Editing an antibody Fv against a bacterial TGS domain-containing protein

The target was a bacterial TGS domain-containing protein, with this sequence: MTAVSPATGEGLEEVRKNLFRLLNVVRVYSKAPGKKPDLAEPFTLRRGSTVMDMAQAVHKDFAQNLKYARIWRPDKFQGQMANREQALEDGDIIELHM

The starting Fv, numbered sequentially along each chain, was: VH: EVQLVESGGGLVQPGGSLRLSCAASGFTFSSYFMNWVRQAPGKGLEWVANIESDGGIAYYVDSVRGRFTISRDNAKNSLYLQMNSLRAEDTAVYYCARTSIDPSGSILGHFDYWGQGTLVTVSS VL: DIQMTQSPSTLSASVGDRVTITCRASQSISSSLAWYQQKPRKAPKLLIYKASNLQSGVPSRFSGSGSGTEFTLTISSLQPDDFATYYCQQTTFLPYTFGGGTKVEIK

Predicted starting complex, target first:
């Protein structure tokens, strides 16, 4: 438990640091079919987010019409077709198919 | 009612080829991803191949990649599996199976309808 | 690839018994799991999808539960028609993989 002092603001920074440690996020990247991944514009999602959560982050029309995704992850995925409930991890490259 | 009927199984020597067919009826065939799933005698189920609804992309289990080709003809409501360079371990009943989708058209990944199967025996 | 481990491999029970079959995934698959029933020389029949949803036409004595890595199929009161082999399948990503099966024998 981090003590907080309202008078100095000391402890508020430590609360923020602890909150960030508790807020697990992952960065995932989109890829259009037949094109290179867009590594310059990641999507930041909470840890435990799924393909469906990424589709919603991209655009509501993608989420509404999503059939499946292809996923790349070093040592795990090499473009396998996955359903909308597939969990994402930091660094994943996702190709959304409608 | 949904029906899937496989044909084309038989006895073939190692290194030989066979082409399996699956005739579909009772649903809009062109809206569904289709699969082949096999079962060796006395053994469990193994997914073999999947083809997207428009025939554009196909996926294979590693043991058959490069030897088997899944294809479909949506005008004829038919699914095919061309099997080349057959091996003894390919001996199995081969099932045609439909990938289930939710109301929005998204892939669920389980198989809601199966054909009766066709037996492929690869033996000298 | 996701390994699916079923237990037990064989189960003997009497009519009216409550039967539970377990399936474990080698990694989390959320609720993307299906259960099939297969009788000798017949195709598998879908029972349960998305871990707990009963397929249309399947008797209500069948139910599924679980998420993540551990799943169960329950038959609340075993009937003579339930003699079969049961398979689980992960449905989250290709290649789809099946458990090794559980043969249910009626005493």
């Amino acid at each position: 438990m981090t003590a907080v002092s309202p008078a100095t603001g000391e402890g508020l920074e430590e609360v923020r640091k602890n909150l960030f440690r508790l807020l697990n996020v992952v960065r995932v990247y989109s890829k259009a079919p037949g094109k290179k991944p867009d590594l310059a514009e990641p999507f930041t999602l909470r840890r435990g987010s799924t393909v469906m959560d990424m589709a919603q982050a991209v655009h509501k029309d993608f989420a509404q019409n999503l059939k499946y995704a292809r996923i790349w992850r070093p040592d795990k995925f090499q473009g396998q077709m996955a359903n909308r409930e597939q969990a994402l991890e930091d660094g994943d490259i996702i190709e959304l198919h409608m | 009612e949904v029906q899937l009927v496989e044909s084309g199984g038989g006895l073939v020597q190692p290194g030989g080829s066979l082409r399996l067919s699956c005739a579909a009826s009772g649903f809009t065939f062109s809206s569904y991803f289709m699969n082949w799933v096999r079962q060796a005698p006395g053994k469990g189920l193994e997914w073999v191949a999947n083809i997207e609804s428009d025939g554009g992309i196909a996926y294979y289990v590693d043991s058959v990649r490069g030897r088997f080709t899944i294809s479909r003809d949506n005008a004829k409501n038919s699914l095919y599996l061309q099997m080349n360079s057959l091996r003894a371990e390919d001996t199995a009943v081969y099932y045609c199976a439909r990938t289930s989708i939710d109301p929005s058209g998204s892939i669920l990944g389980h198989f809601d309808y199966w054909g009766q199967g066709t037996l492929v025996t690869v033996s000298s | 690839d996701i390994q699916m481990t079923q237990s037990p491999s064989t189960l003997s029970a009497s009519v009216g018994d409550r039967v539970t079959i377990t399936c474990r995934a080698s990694q989390s698959i959320s609720s993307s799991l299906a259960w099939y029933q297969q009788k000798p020389r017949k195709a598998p029949k879908l029972l349960i999808y998305k871990a707990s949803n009963l397929q249309s036409g399947v008797p209500s004595r069948f139910s599924g539960s679980g998420s993540g890595t551990e799943f169960t199929l329950t038959i609340s009161s075993l009937q003579p028609d339930d003699f079969a082999t049961y398979y689980c399948q992960q449905t989250t990503f290709l290649p789809y993989t099946f458990g090794g099966g559980t043969k249910v024998e009626i005493k």

All structures and effects described here were computed, and none was measured by experiment.

Candidate 1. The edit was heavy-chain G105->D, in CDR-H3, where the glycine only grazed the target's K67. In this variant, predicted recognition of the target was far poorer, and the starting design remained the baseline. No reliable pose emerged, so there were no new contacts to inspect. The neighboring heavy-chain D102, S104 and S106 all engaged the target's R84, and an added carboxylate may have disturbed that arrangement.

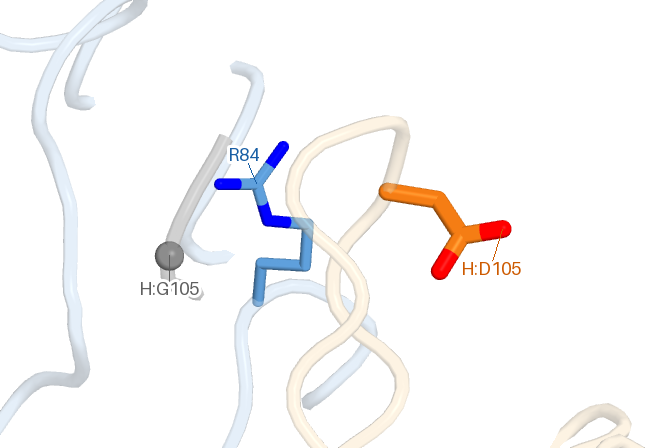
Heavy-chain G105->D, laid onto the baseline's pose, with the target's R84; close-ups show the old side chain in gray, the new one in orange and target residues in blue. Here and below, any dashes link polar atoms that lie close in one sampled model; the text follows the consensus of the predictions, so the two can differ.

Candidate 2. Heavy-chain Y59->E replaced a CDR-H2 tyrosine that lay against the target's M81. My read of the prediction was no real difference in affinity, and the edit was not kept. The glutamate formed a salt bridge with the target's R70, as did heavy-chain E52. Heavy-chain I57 also settled against R70, and heavy-chain S106 against the target's K67. The charge pairing probably just made up for the loss of aromatic packing on the methionine.

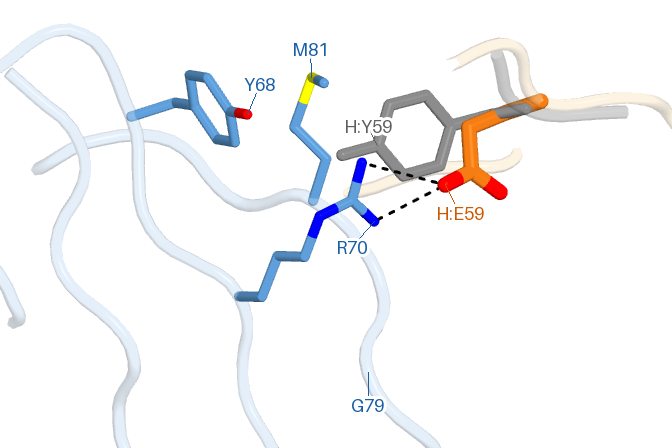
Heavy-chain Y59->E with the target's Y68, R70, G79 and M81.

Candidate 3. Next came heavy-chain F33->L + light-chain T92->W. F33, in CDR-H1, rested on the target's Y68 and M81. T92, in CDR-L3, paired backbone to backbone with the target's N83 and hydrogen-bonded to its Q86. With these edits, the modelled grip on the target was much worse, and both were dropped. The complex could not be placed with confidence. Leucine may have covered the Y68 and M81 surface poorly, or tryptophan may have crowded the N83 loop, but the two effects could not be separated.

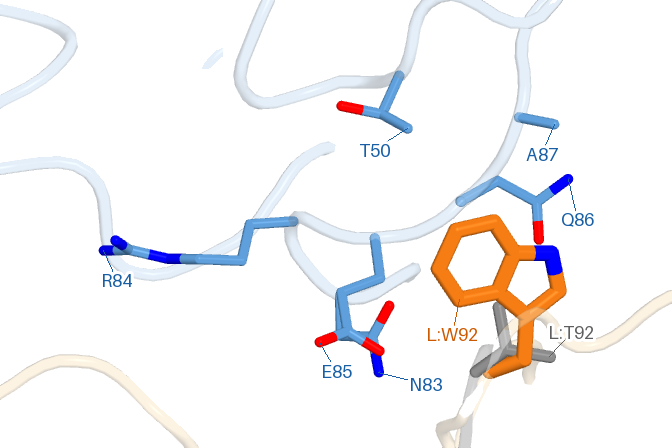
Light-chain T92->W, laid onto the baseline's pose, with the target's T50 and N83 through A87.

Candidate 4. This one carried heavy-chain I57->V + D102->P. I57, in CDR-H2, brushed the target's Y68 and H97, while D102, in CDR-H3, formed a salt bridge with the target's R84. Relative to the baseline, predicted binding was far worse, so neither edit went forward. There was no trustworthy pose. I suspected the proline, which removes the charge and restricts the loop's backbone, though neither edit was tried alone.

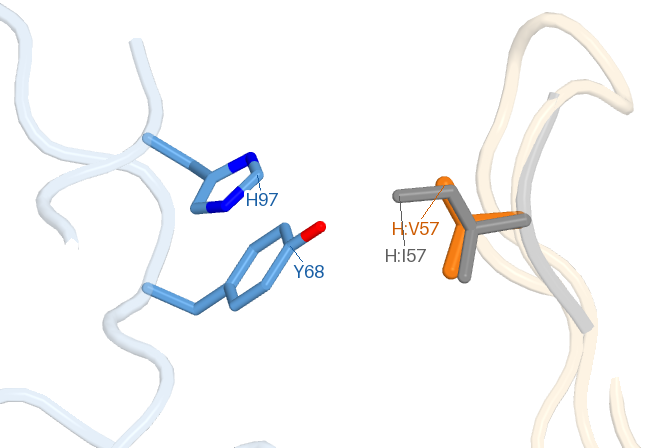
Heavy-chain I57->V, laid onto the baseline's pose, with the target's Y68 and H97.

Candidate 5. Heavy-chain E52->D shortened a CDR-H2 glutamate that both hydrogen-bonded to the target's Y68 and lay against it. I flagged it as much looser than the baseline in the prediction, and the glutamate stayed. The model found no convincing way to dock the variant. Aspartate keeps the charge but is a methylene shorter, so it may have fallen short of a contact that this version of the Fv relied on.

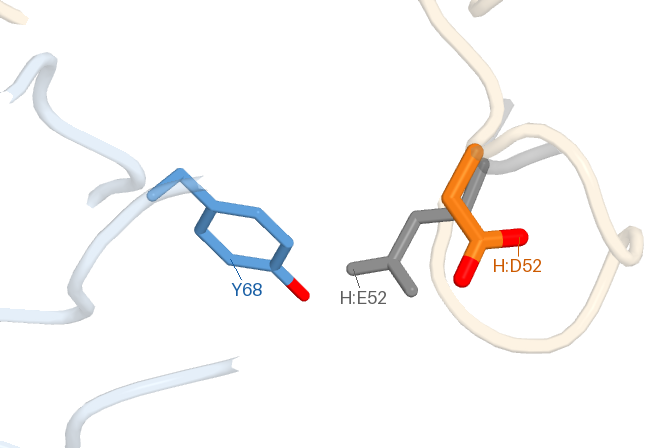
Heavy-chain E52->D, laid onto the baseline's pose, with the target's Y68.

Candidate 6. Heavy-chain N50->I changed a CDR-H2 asparagine that made only glancing contact with the target's M81. Once the edit was in the sequence, predicted affinity was higher, and this became the baseline. The isoleucine itself still hardly reached M81, and the gains appeared elsewhere. Heavy-chain I107 now packed against the target's M81 and heavy-chain S106 against its K67, while light-chain K50 formed a salt bridge with its E85. Removing a polar amide beside the methionine plausibly made a better hydrophobic pocket and let the surrounding loops settle.

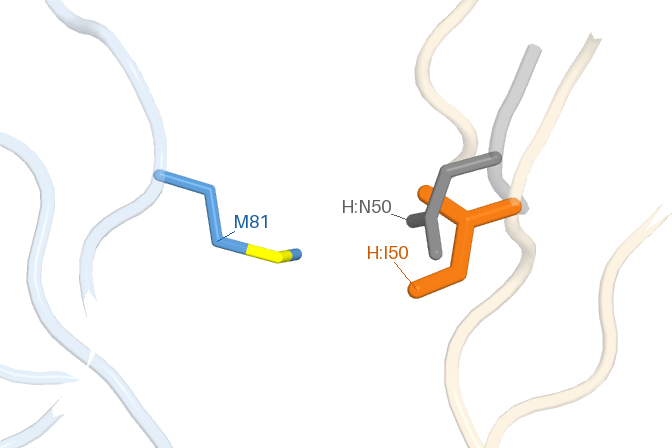
Heavy-chain N50->I with the target's M81.

Candidate 7. Light-chain F93->I exchanged a CDR-L3 phenylalanine that sat on the target's F77 and A82. Predicted recognition of the target was better in this variant, and the edit joined heavy-chain I50 in the baseline. Isoleucine kept both contacts and added the target's Q80. The target's N83 also became more closely held, with packing from heavy-chain I107, a backbone hydrogen bond from heavy-chain L108 and a further hydrogen bond from light-chain T92. The smaller, branched side chain probably fitted these strands more snugly than the ring, letting the Fv close around N83.

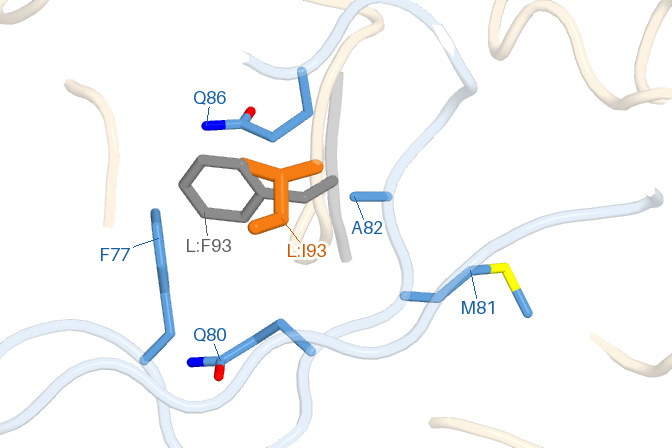
Light-chain F93->I with the target's F77, Q80, M81, A82 and Q86.

Candidate 8. Light-chain I93->R revisited that position, where isoleucine lay across the target's F77, Q80 and A82. I read the prediction as a loss in affinity, and isoleucine was retained. Arginine still met F77 and A82 and hydrogen-bonded to the target's Q86, but it gave up Q80. The contacts of heavy-chain I107 and L108 with the target's N83 disappeared, as did the bond from light-chain Q27 to the target's K76. A long, charged side chain seemed a poor match for this largely nonpolar patch, even with a polar partner in reach.

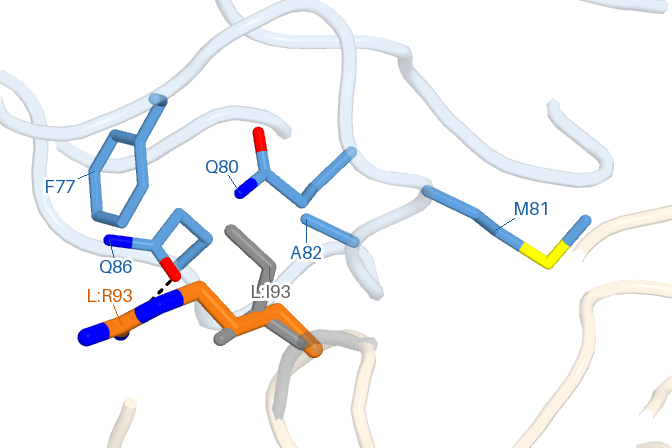
Light-chain I93->R with the target's F77, Q80, M81, A82 and Q86.

Candidate 9. Light-chain T92->D replaced the threonine that paired with the backbone of the target's N83 and also hydrogen-bonded to N83 and Q86. With this edit, the Fv was predicted to grip the target far worse, and the baseline stood. No dependable pose was obtained. The likely trouble was a carboxylate placed near the target's E85, where it would be repelled and would also be costly to strip of water.

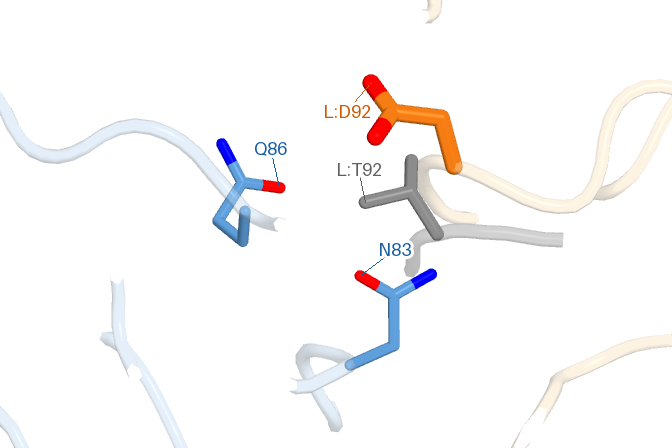
Light-chain T92->D with the target's N83 and Q86.

Candidate 10. Light-chain T92->I + L94->T altered CDR-L3 on both sides of I93. T92 had its hydrogen bonds to the target's N83 and Q86, while L94 packed on the target's M81 and paired with its backbone. Relative to the baseline, predicted binding was far better, and both edits were carried forward. The backbone pairings survived. I92 now lay against the target's E85 and Q86, and T94 added a hydrogen bond to the M81 backbone. Heavy-chain I50 came to rest on M81, and heavy-chain Y59 packed against and hydrogen-bonded to the target's R70, although heavy-chain L108 lost its bond to N83. Both new residues are beta-branched, which may have favored the extended backbone that pairs with the target. The credit belonged to the two edits together.

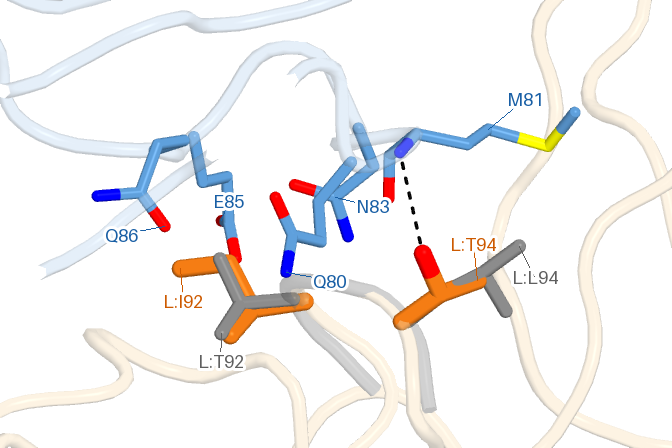
Light-chain T92->I + L94->T with the target's Q80, M81, N83, E85 and Q86.

Candidate 11. The edits were heavy-chain E52->D + S106->Y. E52 still held the target's Y68. S106, in CDR-H3, hydrogen-bonded to the target's R84 and to the backbone of its L66 and K67, and also packed on K67. I flagged the pair as indistinguishable from the baseline in predicted binding, and it was not adopted. D52 scarcely reached Y68, while Y106 lay against K67 and R84 and bonded to the R84 backbone. Heavy-chain I57 took over packing on the target's R70 and M81 from heavy-chain Y59, which turned to the target's Q80. The aspartate that had been so costly in candidate 5 was tolerated here. Either the tyrosine compensated, or the edits accumulated since then had made the Y68 contact less critical.

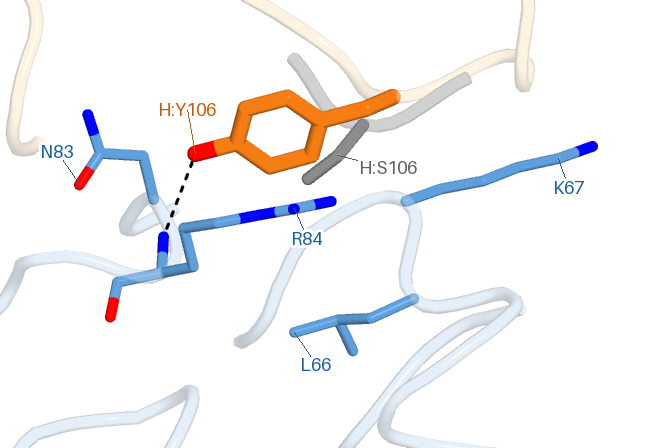
Heavy-chain S106->Y with the target's L66, K67, N83 and R84.

Candidate 12. Light-chain Q27->F + S32->N both fell in CDR-L1. Q27 hydrogen-bonded to the target's K76, and S32 to its N83 and E85. Once both were in the sequence, expected affinity was essentially unchanged, and so the baseline stayed. F27 lay against K76 instead of bonding to it. N32 kept hydrogen bonds to N83 and E85 but lost the one its backbone had made to E85, and light-chain S30 no longer packed there. These looked like roughly even trades, with asparagine doing much of the serine's job.

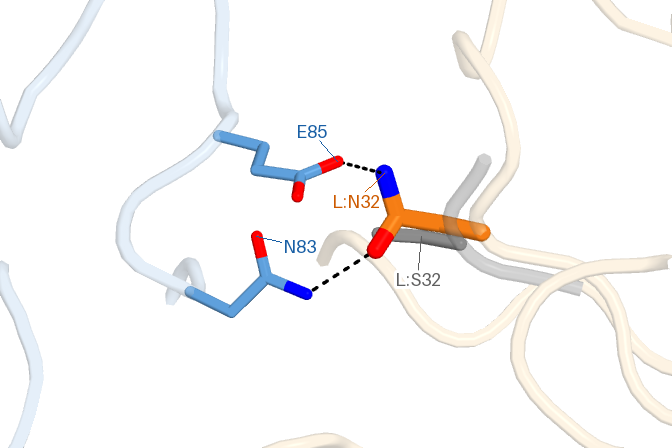
Light-chain S32->N with the target's N83 and E85.

Candidate 13. Light-chain I92->Y enlarged the residue that packed on the target's E85 and Q86 and paired with the backbone of its N83. Predicted recognition of the target was poorer, and the edit was discarded. Tyrosine preserved those contacts and even added hydrogen bonds to the backbone of the target's E85 and A87. However, heavy-chain I107 came away from N83, light-chain S30 came away from E85, and light-chain S32 lost its backbone bond to E85. The ring probably made room for itself at its neighbors' expense.

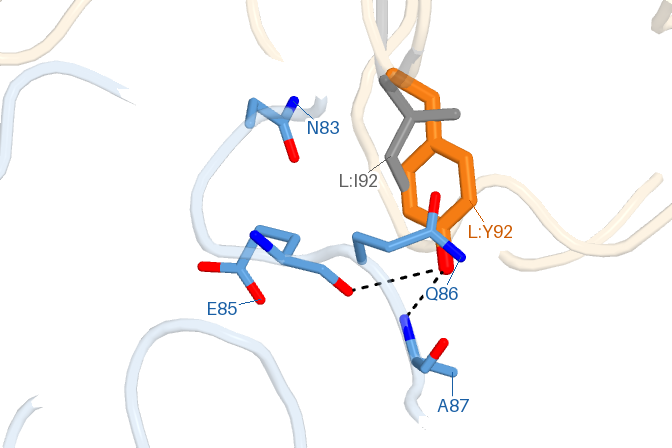
Light-chain I92->Y with the target's N83, E85, Q86 and A87.

Candidate 14. This one combined heavy-chain G105->R + light-chain S30->G. G105 lightly touched the target's L66 and K67, and S30, in CDR-L1, rested on the target's E85. My read was no real change in predicted affinity, and neither edit was kept. R105 only skimmed K67 and G30 only skimmed E85, though the backbone of light-chain S31 gained a bond to E85. Heavy-chain D102 lost its salt bridge to the target's R84, and heavy-chain S106 and I107 lost packing on the target's K67 and N83, respectively. The contacts did not explain why this cost so little. Evidently position 105 could take a large side chain here, so the problem in candidate 1 may have been specific to aspartate or to that earlier background.

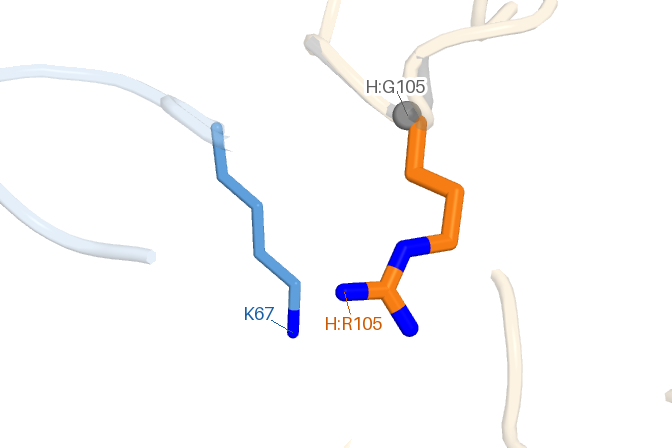
Heavy-chain G105->R with the target's K67.

Candidate 15. Light-chain I92->N put an amide of similar size in place of the isoleucine lying on the target's E85 and Q86. With this edit, the modelled grip was worse, and isoleucine stayed. Asparagine kept the backbone pairing with the target's N83, added a hydrogen bond to it and still touched Q86. Neither it nor light-chain S30 packed on E85 any longer. Taken with the other variants at 92, this suggested that compact nonpolar cover of that loop was worth more than extra hydrogen bonds.

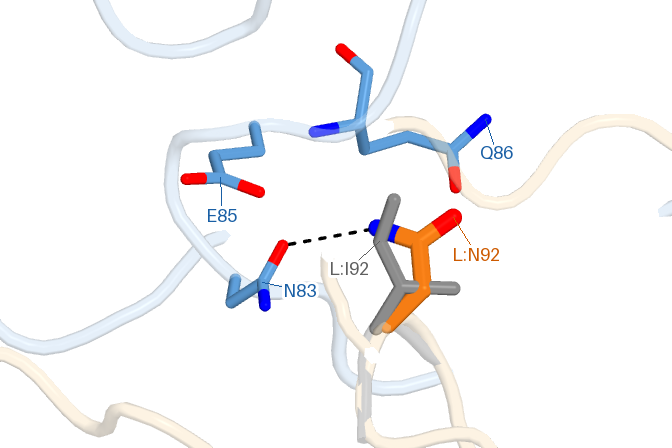
Light-chain I92->N with the target's N83, E85 and Q86.

Candidate 16. Light-chain Q27->T shortened the CDR-L1 glutamine that hydrogen-bonded to the target's K76. Relative to the baseline, predicted binding was about the same, and the edit was left out. Threonine made no lasting contact with the target. The bond to K76 therefore seemed to be worth little, as is common for polar contacts at a solvent-exposed rim, and this agreed with the tolerance of phenylalanine in candidate 12.

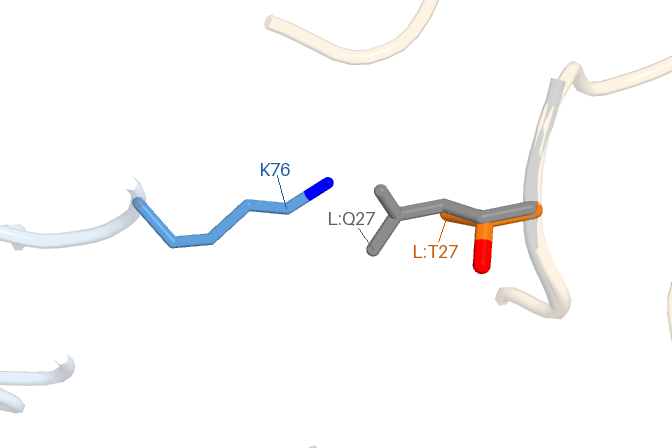
Light-chain Q27->T with the target's K76.

Candidate 17. Heavy-chain I57->L swapped isomers at a CDR-H2 position that just grazed the target's Y68, R70 and H97. I flagged it as level with the baseline in predicted binding, and it was not taken up. Leucine touched the same residues just as lightly, while heavy-chain F33 picked up packing on the target's K67. The position was probably too peripheral for such a modest change of shape to matter.

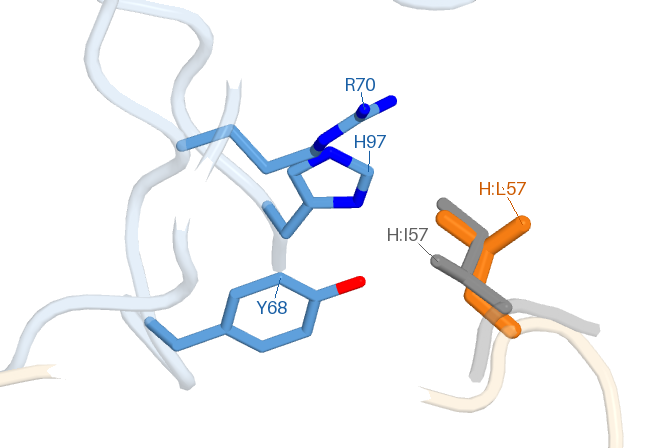
Heavy-chain I57->L with the target's Y68, R70 and H97.

The best design overall was candidate 10, which carried heavy-chain N50->I and light-chain T92->I + F93->I + L94->T. It was predicted to bind far better than the starting Fv, and its interface was modelled with confidence.

Its sequence was: VH: EVQLVESGGGLVQPGGSLRLSCAASGFTFSSYFMNWVRQAPGKGLEWVAIIESDGGIAYYVDSVRGRFTISRDNAKNSLYLQMNSLRAEDTAVYYCARTSIDPSGSILGHFDYWGQGTLVTVSS VL: DIQMTQSPSTLSASVGDRVTITCRASQSISSSLAWYQQKPRKAPKLLIYKASNLQSGVPSRFSGSGSGTEFTLTISSLQPDDFATYYCQQTIITPYTFGGGTKVEIK

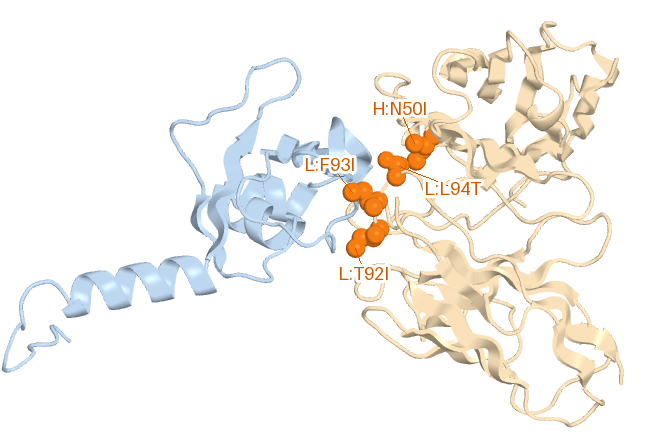
The whole final complex, with the target in pale blue, the Fv in pale orange and the side chains that differ from the start as orange spheres.

The predictions favored a binder that paired with the target's backbone and surrounded those bonds with compact side chains. Light-chain positions 92 and 94 paired with the target's N83 and M81, and heavy-chain I107 with its K67. In CDR-L3, the preferred residues were isoleucine at 92 against the target's E85 and Q86, isoleucine at 93 on its F77, Q80 and A82, and threonine at 94, which was tested only together with I92. Around the target's M81 and Y68, the favored surface was hydrophobic, built from heavy-chain F33, I50, Y59 and I107.

Polar groups completed the modelled interface, with heavy-chain E52 on the target's Y68, heavy-chain D102, S104 and S106 around its R84, and light-chain S32 on its N83 and E85. Each of E52, D102, S106 and S32 could lose or change contacts in some later variant without a net predicted cost. Light-chain 27 and heavy-chain 57 also had latitude, and heavy-chain 59 accepted glutamate in the starting design.

The predictions argued against aspartate, asparagine or tyrosine at light-chain 92 and arginine at light-chain 93. Aspartate on its own at heavy-chain 52 or 105 was strongly disfavored in the starting design, as were the pairs that included light-chain W92 or heavy-chain P102. A new hydrogen bond or salt bridge was no guarantee of better predicted binding when it displaced well-fitted packing.